# Mutations in an antibody Fv modelled against Legionella FliJ

The starting design was an antibody Fv that lay against a helical surface of the flagellar protein FliJ from Legionella. All structures and effects on binding were computed predictions, not measurements.

Target sequence: MNKTLIALMNKLSWQLNEVSQALQTITNEQANLQKTDAGLQKQLQKACATTTIIYPEQEISRLHFIMHKQQQSEHLKLEMKELEAQQAQLEERKIRLHTELKMLDRYQEKQQEKALANEISRQQNTIDEWVLQRKELA

Starting design: VH: QITLKESGPTLVKPTQTLTLTCTFSGFSRSDIYYTDSWIRQPPGKALEWLASIDFLEDTTNNPSLKSRLTVTKDTSKNQVVLTMTNMDPVDTATYYCARSIIRMLKSGTFQIWGQGTLVTVSS VL: DIQMTQSPSSLSTSVGDRVTITCRASQDIDEKLAWYQQKPGKAPKLLIYAAKFLESGVASRFSGSGSGTDFTFTISSLQPEDVATYFCQQSYDTPYTFGQGTKLEIK

In silico complex, binder last:
Amino acid sequence: MNKTLIALMNKLSWQLNEVSQALQTITNEQANLQKTDAGLQKQLQKACATTTIIYPEQEISRLHFIMHKQQQSEHLKLEMKELEAQQAQLEERKIRLHTELKMLDRYQEKQQEKALANEISRQQNTIDEWVLQRKELA
Amino acid sequence: QITLKESGPTLVKPTQTLTLTCTFSGFSRSDIYYTDSWIRQPPGKALEWLASIDFLEDTTNNPSLKSRLTVTKDTSKNQVVLTMTNMDPVDTATYYCARSIIRMLKSGTFQIWGQGTLVTVSS
Amino acid sequence: DIQMTQSPSSLSTSVGDRVTITCRASQDIDEKLAWYQQKPGKAPKLLIYAAKFLESGVASRFSGSGSGTDFTFTISSLQPEDVATYFCQQSYDTPYTFGQGTKLEIK
Repeated sequence: MNKTLIALMNKLSWQLNEVSQALQTITNEQANLQKTDAGLQKQLQKACATTTIIYPEQEISRLHFIMHKQQQSEHLKLEMKELEAQQAQLEERKIRLHTELKMLDRYQEKQQEKALANEISRQQNTIDEWVLQRKELA
Repeated sequence: QITLKESGPTLVKPTQTLTLTCTFSGFSRSDIYYTDSWIRQPPGKALEWLASIDFLEDTTNNPSLKSRLTVTKDTSKNQVVLTMTNMDPVDTATYYCARSIIRMLKSGTFQIWGQGTLVTVSS
Repeated sequence: DIQMTQSPSSLSTSVGDRVTITCRASQDIDEKLAWYQQKPGKAPKLLIYAAKFLESGVASRFSGSGSGTDFTFTISSLQPEDVATYFCQQSYDTPYTFGQGTKLEIK
């Protein structure tokens, strides 16, 4: 077994595990951002539906609150798009790592098959030589 | 809260190889995907990005310096190492390590910087 | 490579004044622009990312705007501690590139 090949395959397996953990973390963060945005949307709905404001300073305060929450919601939506982009990049890396690991696994199988075939051929040649020596003595 | 510190020689002769080490300390395994970078600043000039290495140890080098740069990472030692060959006086600069934390719209921006180390290349 | 051009290269103004610095990219970089503050002998400090969002702990007098190729950084009321050099940086594609800087001084 080639020690360099084994080391490379172990590194690729480690990288694949790290990418899988990162993808799970991204999924969890996406769920958290969705909950936060849902909360912001509910706050916006309540503030926009408020009809009991009589004084101008209360209306100004309500408008500032709405603007602030809208800005927060915009930031969350952009952050979710960034997470989607990161997710796509990591999924691509996962596919590449998996493919590379499969290729190395196949190469290792072929090297083992070649080594076995060479050993069988060496054993047969040894047997053939032993048989020839016996016939010449006879 | 992670801090970064650059270490290595402050004086290098032309043609020699520079090796700088960035040691990060503090704990934050919640930042499971990030990119560490080397960035330099010649005296009085703009910052120049040199190379990056991510949490999977995949590297990206500035194409203008690509053959001269090697970046490696040892997560167990909390270190990122820059090796830059064939140093020339024009490479005199303050060298920074920096981390890009990918948690919000911050990909490709540098939130955490080391203090920097001035490397002078002269005979 | 994406070239970043800042204007002006230096600026001298009074405490309390509004400061505006512009940055232009050689190609469309969407909103992938950051602004940094650097004081002499210190590492850069990230102020703004994604063209308009303040980094945690950054004072609200700092703001940014723009998309595509033209970006603006503003200090609404200059304070004495804001004396520094300010840089834009595109985060759209490698190699990441920085503007040449704007040196801000107080009269």

Numbering runs sequentially along each chain, without an antibody scheme. Binder residues are marked VH or VL, and unmarked residues belong to FliJ.

In CDR-H2, VH Asp54 formed a salt bridge with Arg93, and VH Phe55 rested on Glu18 and Ala22. VH Leu56 lay against Gln15, Glu18 and Val19, with a backbone hydrogen bond to Gln15. In CDR-H3, VH Met104 met Glu79, while VH Leu105 covered Leu78, Glu79 and Glu82. VL Lys32 and VL Lys52 paired with Glu82 and Glu74, respectively. VL Tyr49 hydrogen-bonded to His75, and VL Phe53 leaned on His75 and Leu78.

Each variant was made from, and compared with, the best design so far, called the working design.

## VH p.Ser107Ala

VH Ser107, in CDR-H3, only grazed Glu82 and Gln86. Its mutation to alanine was predicted to be about binding-neutral and was not kept. The alanine had no lasting contact with FliJ, and the missing hydroxyl had probably contributed little.

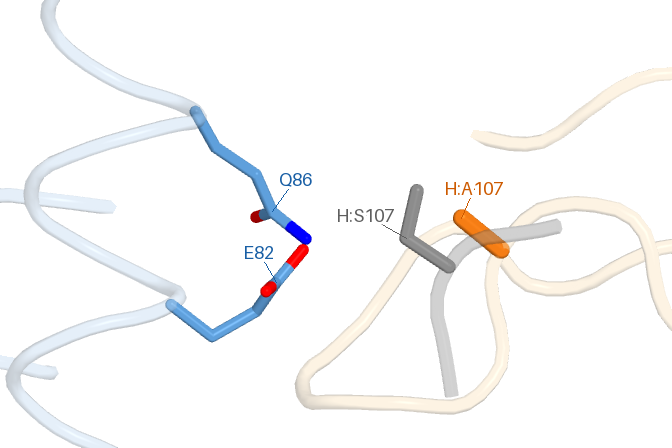
VH p.Ser107Ala near Glu82 and Gln86, with the old side chain gray, the new one orange and target residues blue. Dashes in these pictures mark polar contacts in a single prediction; a bond that most other predictions lack is treated as absent in the text.

## VH p.Ile32Tyr and VH p.Asp54Glu

VH Ile32, in CDR-H1, brushed Gln21 and Thr25, while VH Asp54 paired with Arg93. Owing to these mutations, the modelled complex weakened, and both were dropped. The variant could not be placed reliably on FliJ, so contacts could not explain the loss.

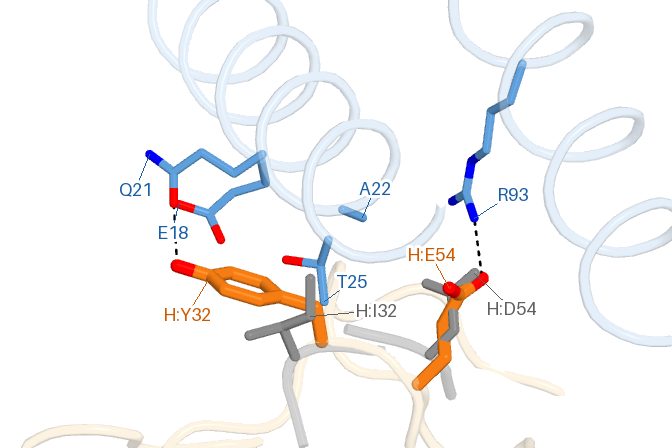
VH p.Ile32Tyr and VH p.Asp54Glu with Glu18, Gln21, Ala22, Thr25 and Arg93.

## VH p.Phe55His and VH p.Asp58Asn

In CDR-H2, VH Phe55 sat on Glu18 and Ala22, and VH Asp58 scarcely reached Gln15 and Arg93. The binder bearing both mutations was predicted to engage FliJ far less tightly than the working design did, and was set aside. Its placement was uncertain. A smaller, more polar ring, the loss of a negative charge, or both may have been responsible.

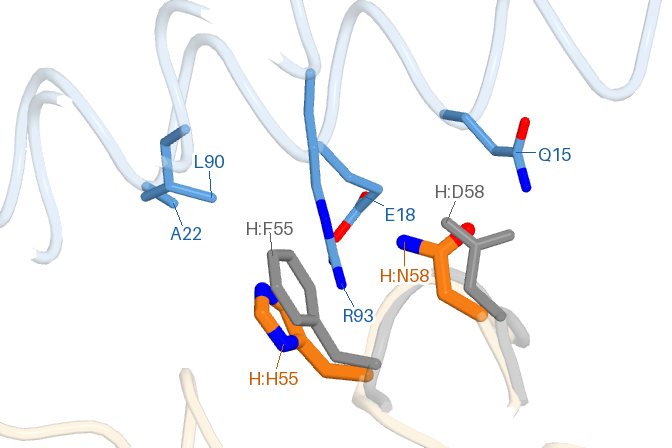
VH p.Phe55His and VH p.Asp58Asn, laid onto the earlier pose, with Gln15, Glu18, Ala22, Leu90 and Arg93.

## VH p.Asp54Glu

Here VH Asp54, the salt-bridge partner of Arg93, was changed alone. The mutation was a predicted loss for binding and was not kept. No dependable pose emerged. Glutamate keeps the charge but adds a methylene group, which suggested that side-chain length mattered at this position.

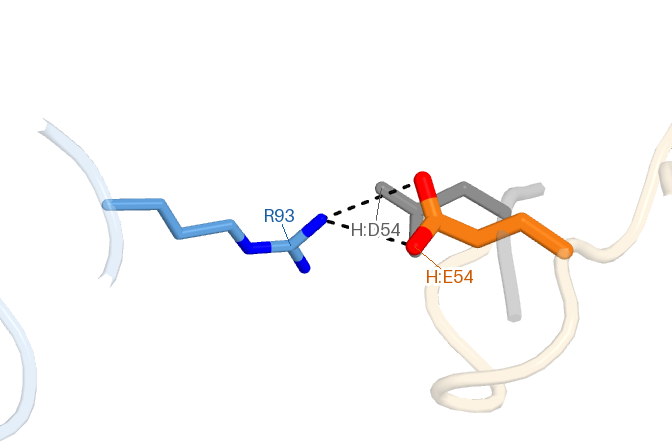
VH p.Asp54Glu beside Arg93.

## VH p.Asp58Ser

VH Asp58 had only marginal contact with Gln15 and Arg93. With serine there, the computed complex stayed about as strong as before, and the working design was unchanged. The serine just skimmed Arg93, so the carboxylate seemed dispensable in this pose.

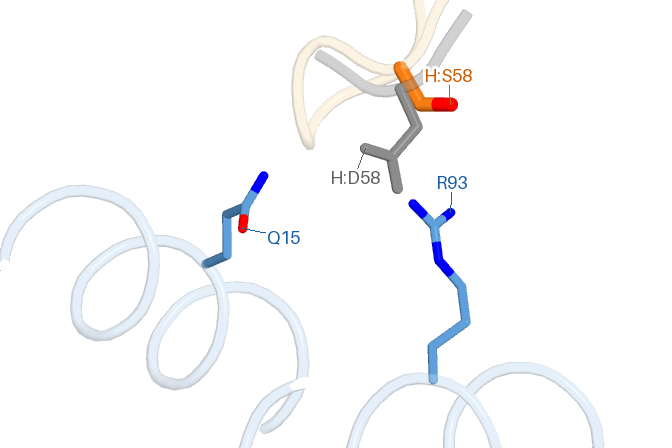
VH p.Asp58Ser with Gln15 and Arg93.

## VH p.Ile32Arg

VH Ile32 offered a nonpolar side chain that hardly reached the polar Gln21 and Thr25. The binder bearing arginine there was predicted to engage FliJ more tightly, and it became the working design.

VH Arg32 hydrogen-bonded to Gln21, and elsewhere VH Arg103 came to rest against Glu29. Arginine's long reach and hydrogen-bonding tip probably suited this polar patch better than isoleucine did.

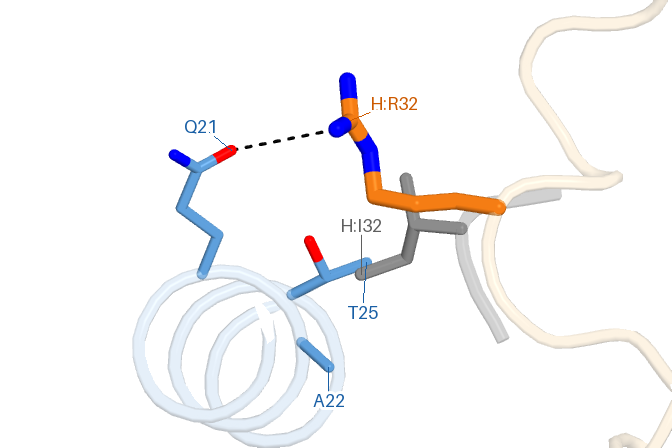
VH p.Ile32Arg with Gln21, Ala22 and Thr25.

## VH p.Arg103Gln and VL p.Phe53Asn

VH Arg103, in CDR-H3, lay against Glu29 in a salt bridge, and VL Phe53, in CDR-L2, covered His75 and Leu78. Together the mutations were roughly binding-neutral in the prediction, and neither was carried forward.

The pose shifted. VH Gln103 hydrogen-bonded to the Glu82 backbone and met Ala85 and Gln86, while VL Asn53 found no steady partner. VH Arg32 traded its bond to Gln21 for a salt bridge with Glu29. New contacts may have offset lost ones, so a neutral result did not show that the old residues were idle.

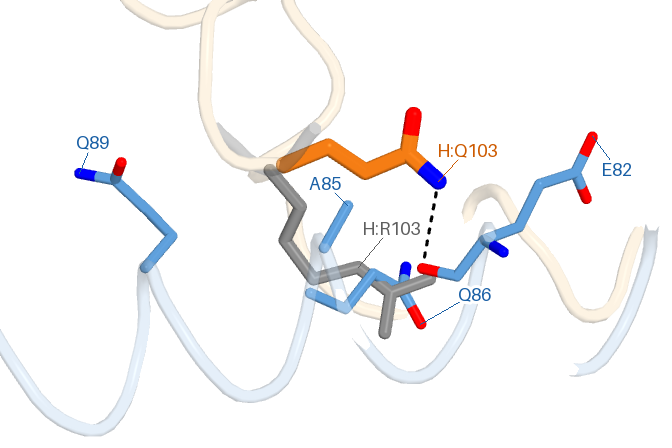
VH p.Arg103Gln with Glu82, Ala85, Gln86 and Gln89, the old binder laid onto the new pose.

## VH p.Ile102Ser and VH p.Leu105Phe

In CDR-H3, VH Ile102 made a backbone hydrogen bond to Gln86, and VH Leu105 spanned Leu78, Glu79 and Glu82. Owing to the two mutations, the predicted complex weakened, and they were discarded.

VH Ser102 kept the backbone bond, but VH Phe105 retained only Leu78, and VL Lys32 lost its salt bridge with Glu82. The rigid ring may have fitted less well than leucine, although its effect was not separated from the serine's.

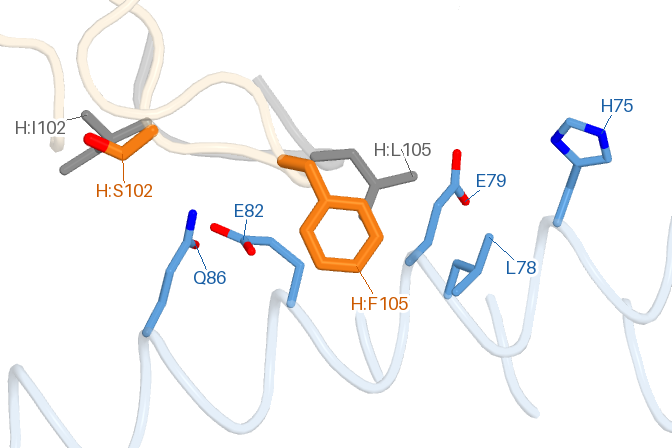
VH p.Ile102Ser and VH p.Leu105Phe with His75, Leu78, Glu79, Glu82 and Gln86.

## VH p.Glu57Tyr

In the working design, VH Glu57 of CDR-H2 formed a salt bridge with Lys11 and lay against Trp14. Its mutation to tyrosine was a large predicted loss for binding and was rejected. The variant's pose was unreliable. Tyrosine cannot preserve that charge pair, and its bulk may also have been hard to accommodate beside Trp14.

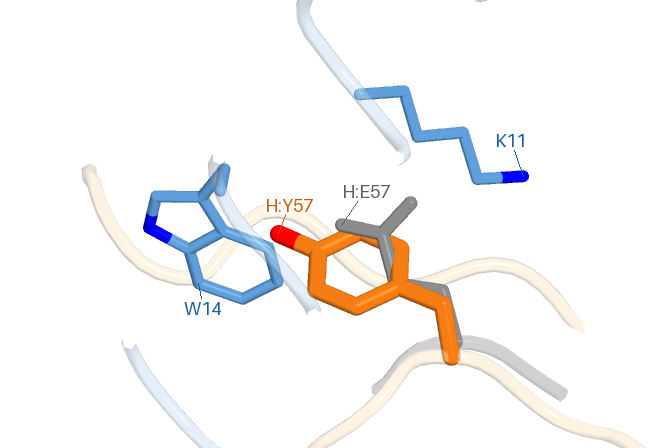
VH p.Glu57Tyr with Lys11 and Trp14.

## VH p.Ile102Arg and VL p.Tyr49Arg

VH Ile102 held Gln86 through a backbone hydrogen bond, while the framework residue VL Tyr49 by now only brushed His75. The binder bearing both arginines was predicted to engage FliJ far more tightly, and it became the working design.

VL Arg49 formed a salt bridge with Glu82, whereas VH Arg102 merely grazed Glu82 and Gln86. The pose shifted, bringing VH Tyr33 onto Gln21, VH Phe55 onto Leu90 and VH Asp58 into a hydrogen bond with Gln15. VH Glu57 let go of Lys11, and VH Leu105 left Leu78. The new charge pair and the reseating plausibly helped, but neither mutation could be credited alone.

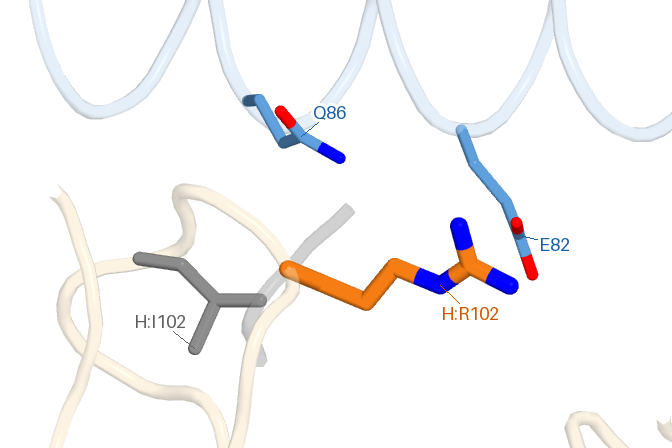
VH p.Ile102Arg with Glu82 and Gln86.

## VH p.Arg103Tyr and VH p.Leu105Ile

In the shifted pose, VH Arg103 touched Ile26 and hydrogen-bonded to Gln86. VH Leu105 rested on Leu90 and Arg93, with a backbone hydrogen bond to Gln89. The pair of mutations was a predicted gain for binding and entered the working design.

VH Tyr103 hardly met Gln86, while VH Ile105 made a backbone hydrogen bond to it and nestled against Gln89 and Leu90. Elsewhere, VH Tyr33 gained contact with Thr25, VH Phe55 with Val19, and VH Met104 with Ile26. The benefit may have come from closer packing across these loops.

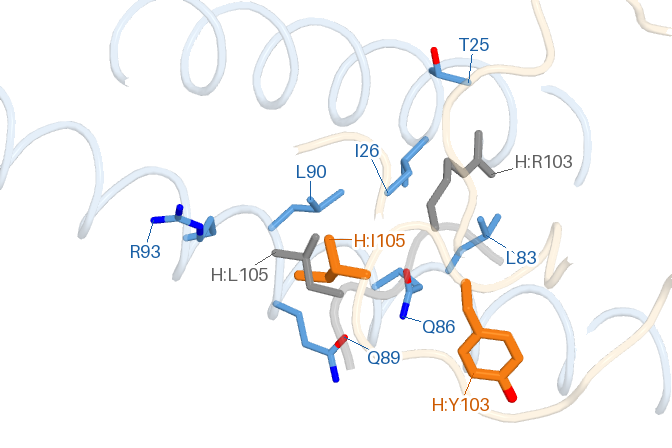
VH p.Arg103Tyr and VH p.Leu105Ile with Thr25, Ile26, Leu83, Gln86, Gln89, Leu90 and Arg93.

## VH p.Arg32Leu and VH p.Lys106Val

VH Arg32 hydrogen-bonded to Gln21, and VH Lys106, in CDR-H3, lay along Gln89. With both replaced, the modelled complex weakened, and the working design stood.

VH Leu32 only skimmed Ala22 and Thr25, and VH Val106 settled on Ala85 and Gln86. VH Tyr33 also lost its hold on Gln21. Losing these hydrogen bonds was a likely cost, consistent with the earlier preference for arginine over isoleucine, though the valine may have contributed.

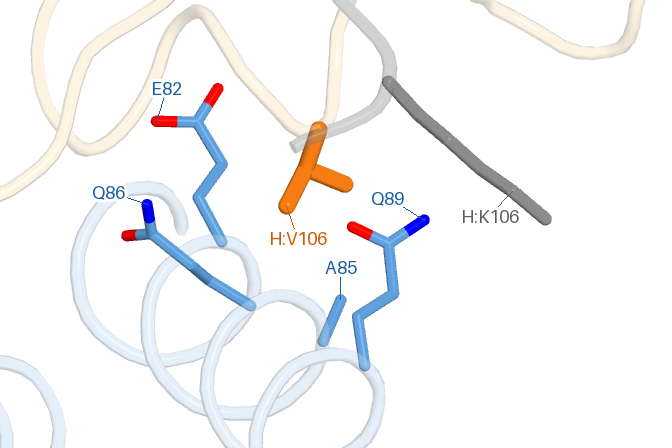
VH p.Lys106Val with Glu82, Ala85, Gln86 and Gln89, the old binder laid onto the new pose.

## VH p.Tyr33Val

VH Tyr33, in CDR-H1, hydrogen-bonded to Gln21 and lay across Gln21, Ala22 and Thr25. The binder bearing valine was expected to engage FliJ less tightly than the working design did, and was not kept.

VH Val33 touched Gln86 instead, while VH Phe55 lost Val19 and VH Met104 lost Ile26. Valine has no hydroxyl and was probably too short to cover the same stretch of helix.

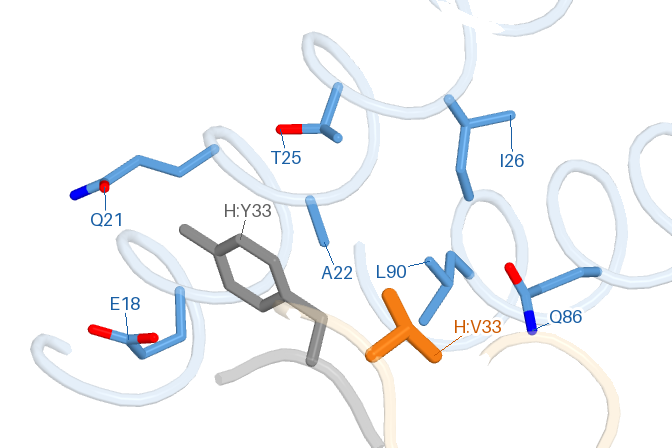
VH p.Tyr33Val with Glu18, Gln21, Ala22, Thr25, Ile26, Gln86 and Leu90.

## VH p.Tyr103Ser and VL p.Arg49Tyr

VH Tyr103 made slight contact with Gln86, while VL Arg49 lay on Leu78 and paired with Glu82. These mutations were a large computed loss for binding, and both were dropped.

VH Ser103 grazed Glu82 and Gln86, and the restored VL Tyr49 scarcely reached His75. The pose moved, and VH Tyr33 came away from Gln21 and Ala22. Removing the salt bridge was a plausible cause, but the serine could also have altered CDR-H3.

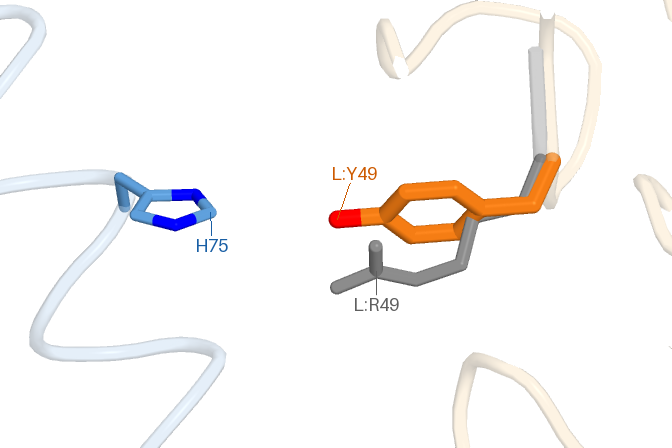
VL p.Arg49Tyr with His75, the old binder laid onto the new pose.

## VH p.Phe55Leu and VL p.Arg49Trp

VH Phe55 sat among Glu18, Val19, Ala22 and Leu90, and VL Arg49 engaged Leu78 and Glu82. Owing to these mutations, the predicted complex weakened greatly, and neither was retained. No trustworthy pose was available to explain why. Leucine offers less packing surface than phenylalanine, and tryptophan lacks arginine's charge, so either could have mattered.

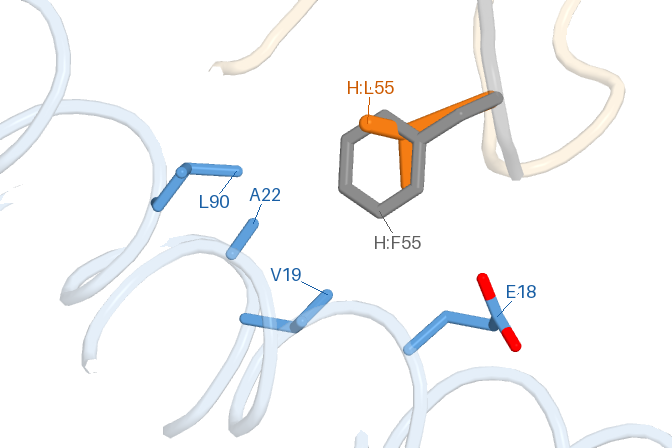
VH p.Phe55Leu with Glu18, Val19, Ala22 and Leu90.

## The final design

The best design overall carried VH p.Ile32Arg, VH p.Ile102Arg, VH p.Arg103Tyr, VH p.Leu105Ile and VL p.Tyr49Arg. It was predicted to bind far better than the starting design, and its interface was modelled with confidence.

Final design: VH: QITLKESGPTLVKPTQTLTLTCTFSGFSRSDRYYTDSWIRQPPGKALEWLASIDFLEDTTNNPSLKSRLTVTKDTSKNQVVLTMTNMDPVDTATYYCARSIRYMIKSGTFQIWGQGTLVTVSS VL: DIQMTQSPSSLSTSVGDRVTITCRASQDIDEKLAWYQQKPGKAPKLLIRAAKFLESGVASRFSGSGSGTDFTFTISSLQPEDVATYFCQQSYDTPYTFGQGTKLEIK

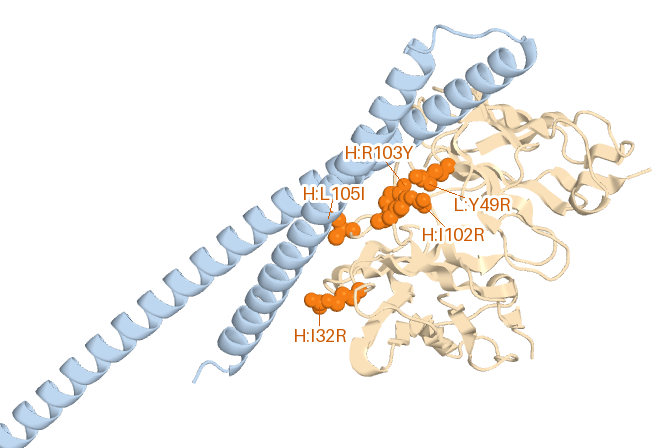
The whole final complex, with FliJ pale blue, the binder pale orange and side chains that differ from the start as orange spheres.

## What FliJ wanted from a binder

Around Gln21, the predictions favored long side chains able to hydrogen-bond: arginine at VH 32 and tyrosine at VH 33, each supported by a single mutation. Nearby, aromatic VH Phe55 covered Val19, Ala22 and Leu90, and aliphatic VH Leu56 met Gln15 and Val19. Aspartate was favored over glutamate at VH 54, and glutamate over tyrosine at VH 57. Both were tested in the earlier pose, however, and in the final one VH Asp58 paired with Arg93.

In CDR-H3, the favored design placed nonpolar VH Met104 and VH Ile105 against Ile26 and Leu90, respectively, with backbone hydrogen bonds to Gln86. It met Glu82 with positively charged VL Arg49, Lys81 with acidic VL Glu31, and Leu78 with VL Ala50 and VL Phe53. The preferences at VH 55, VH 102, VH 103, VH 105 and VL 49 rested on paired mutations and were less certain.

The predictions argued against a short nonpolar residue at VH 33, a longer acid at VH 54 and tyrosine at VH 57. More tentatively, they argued against giving up the phenyl ring at VH 55 or the positive charge at VL 49.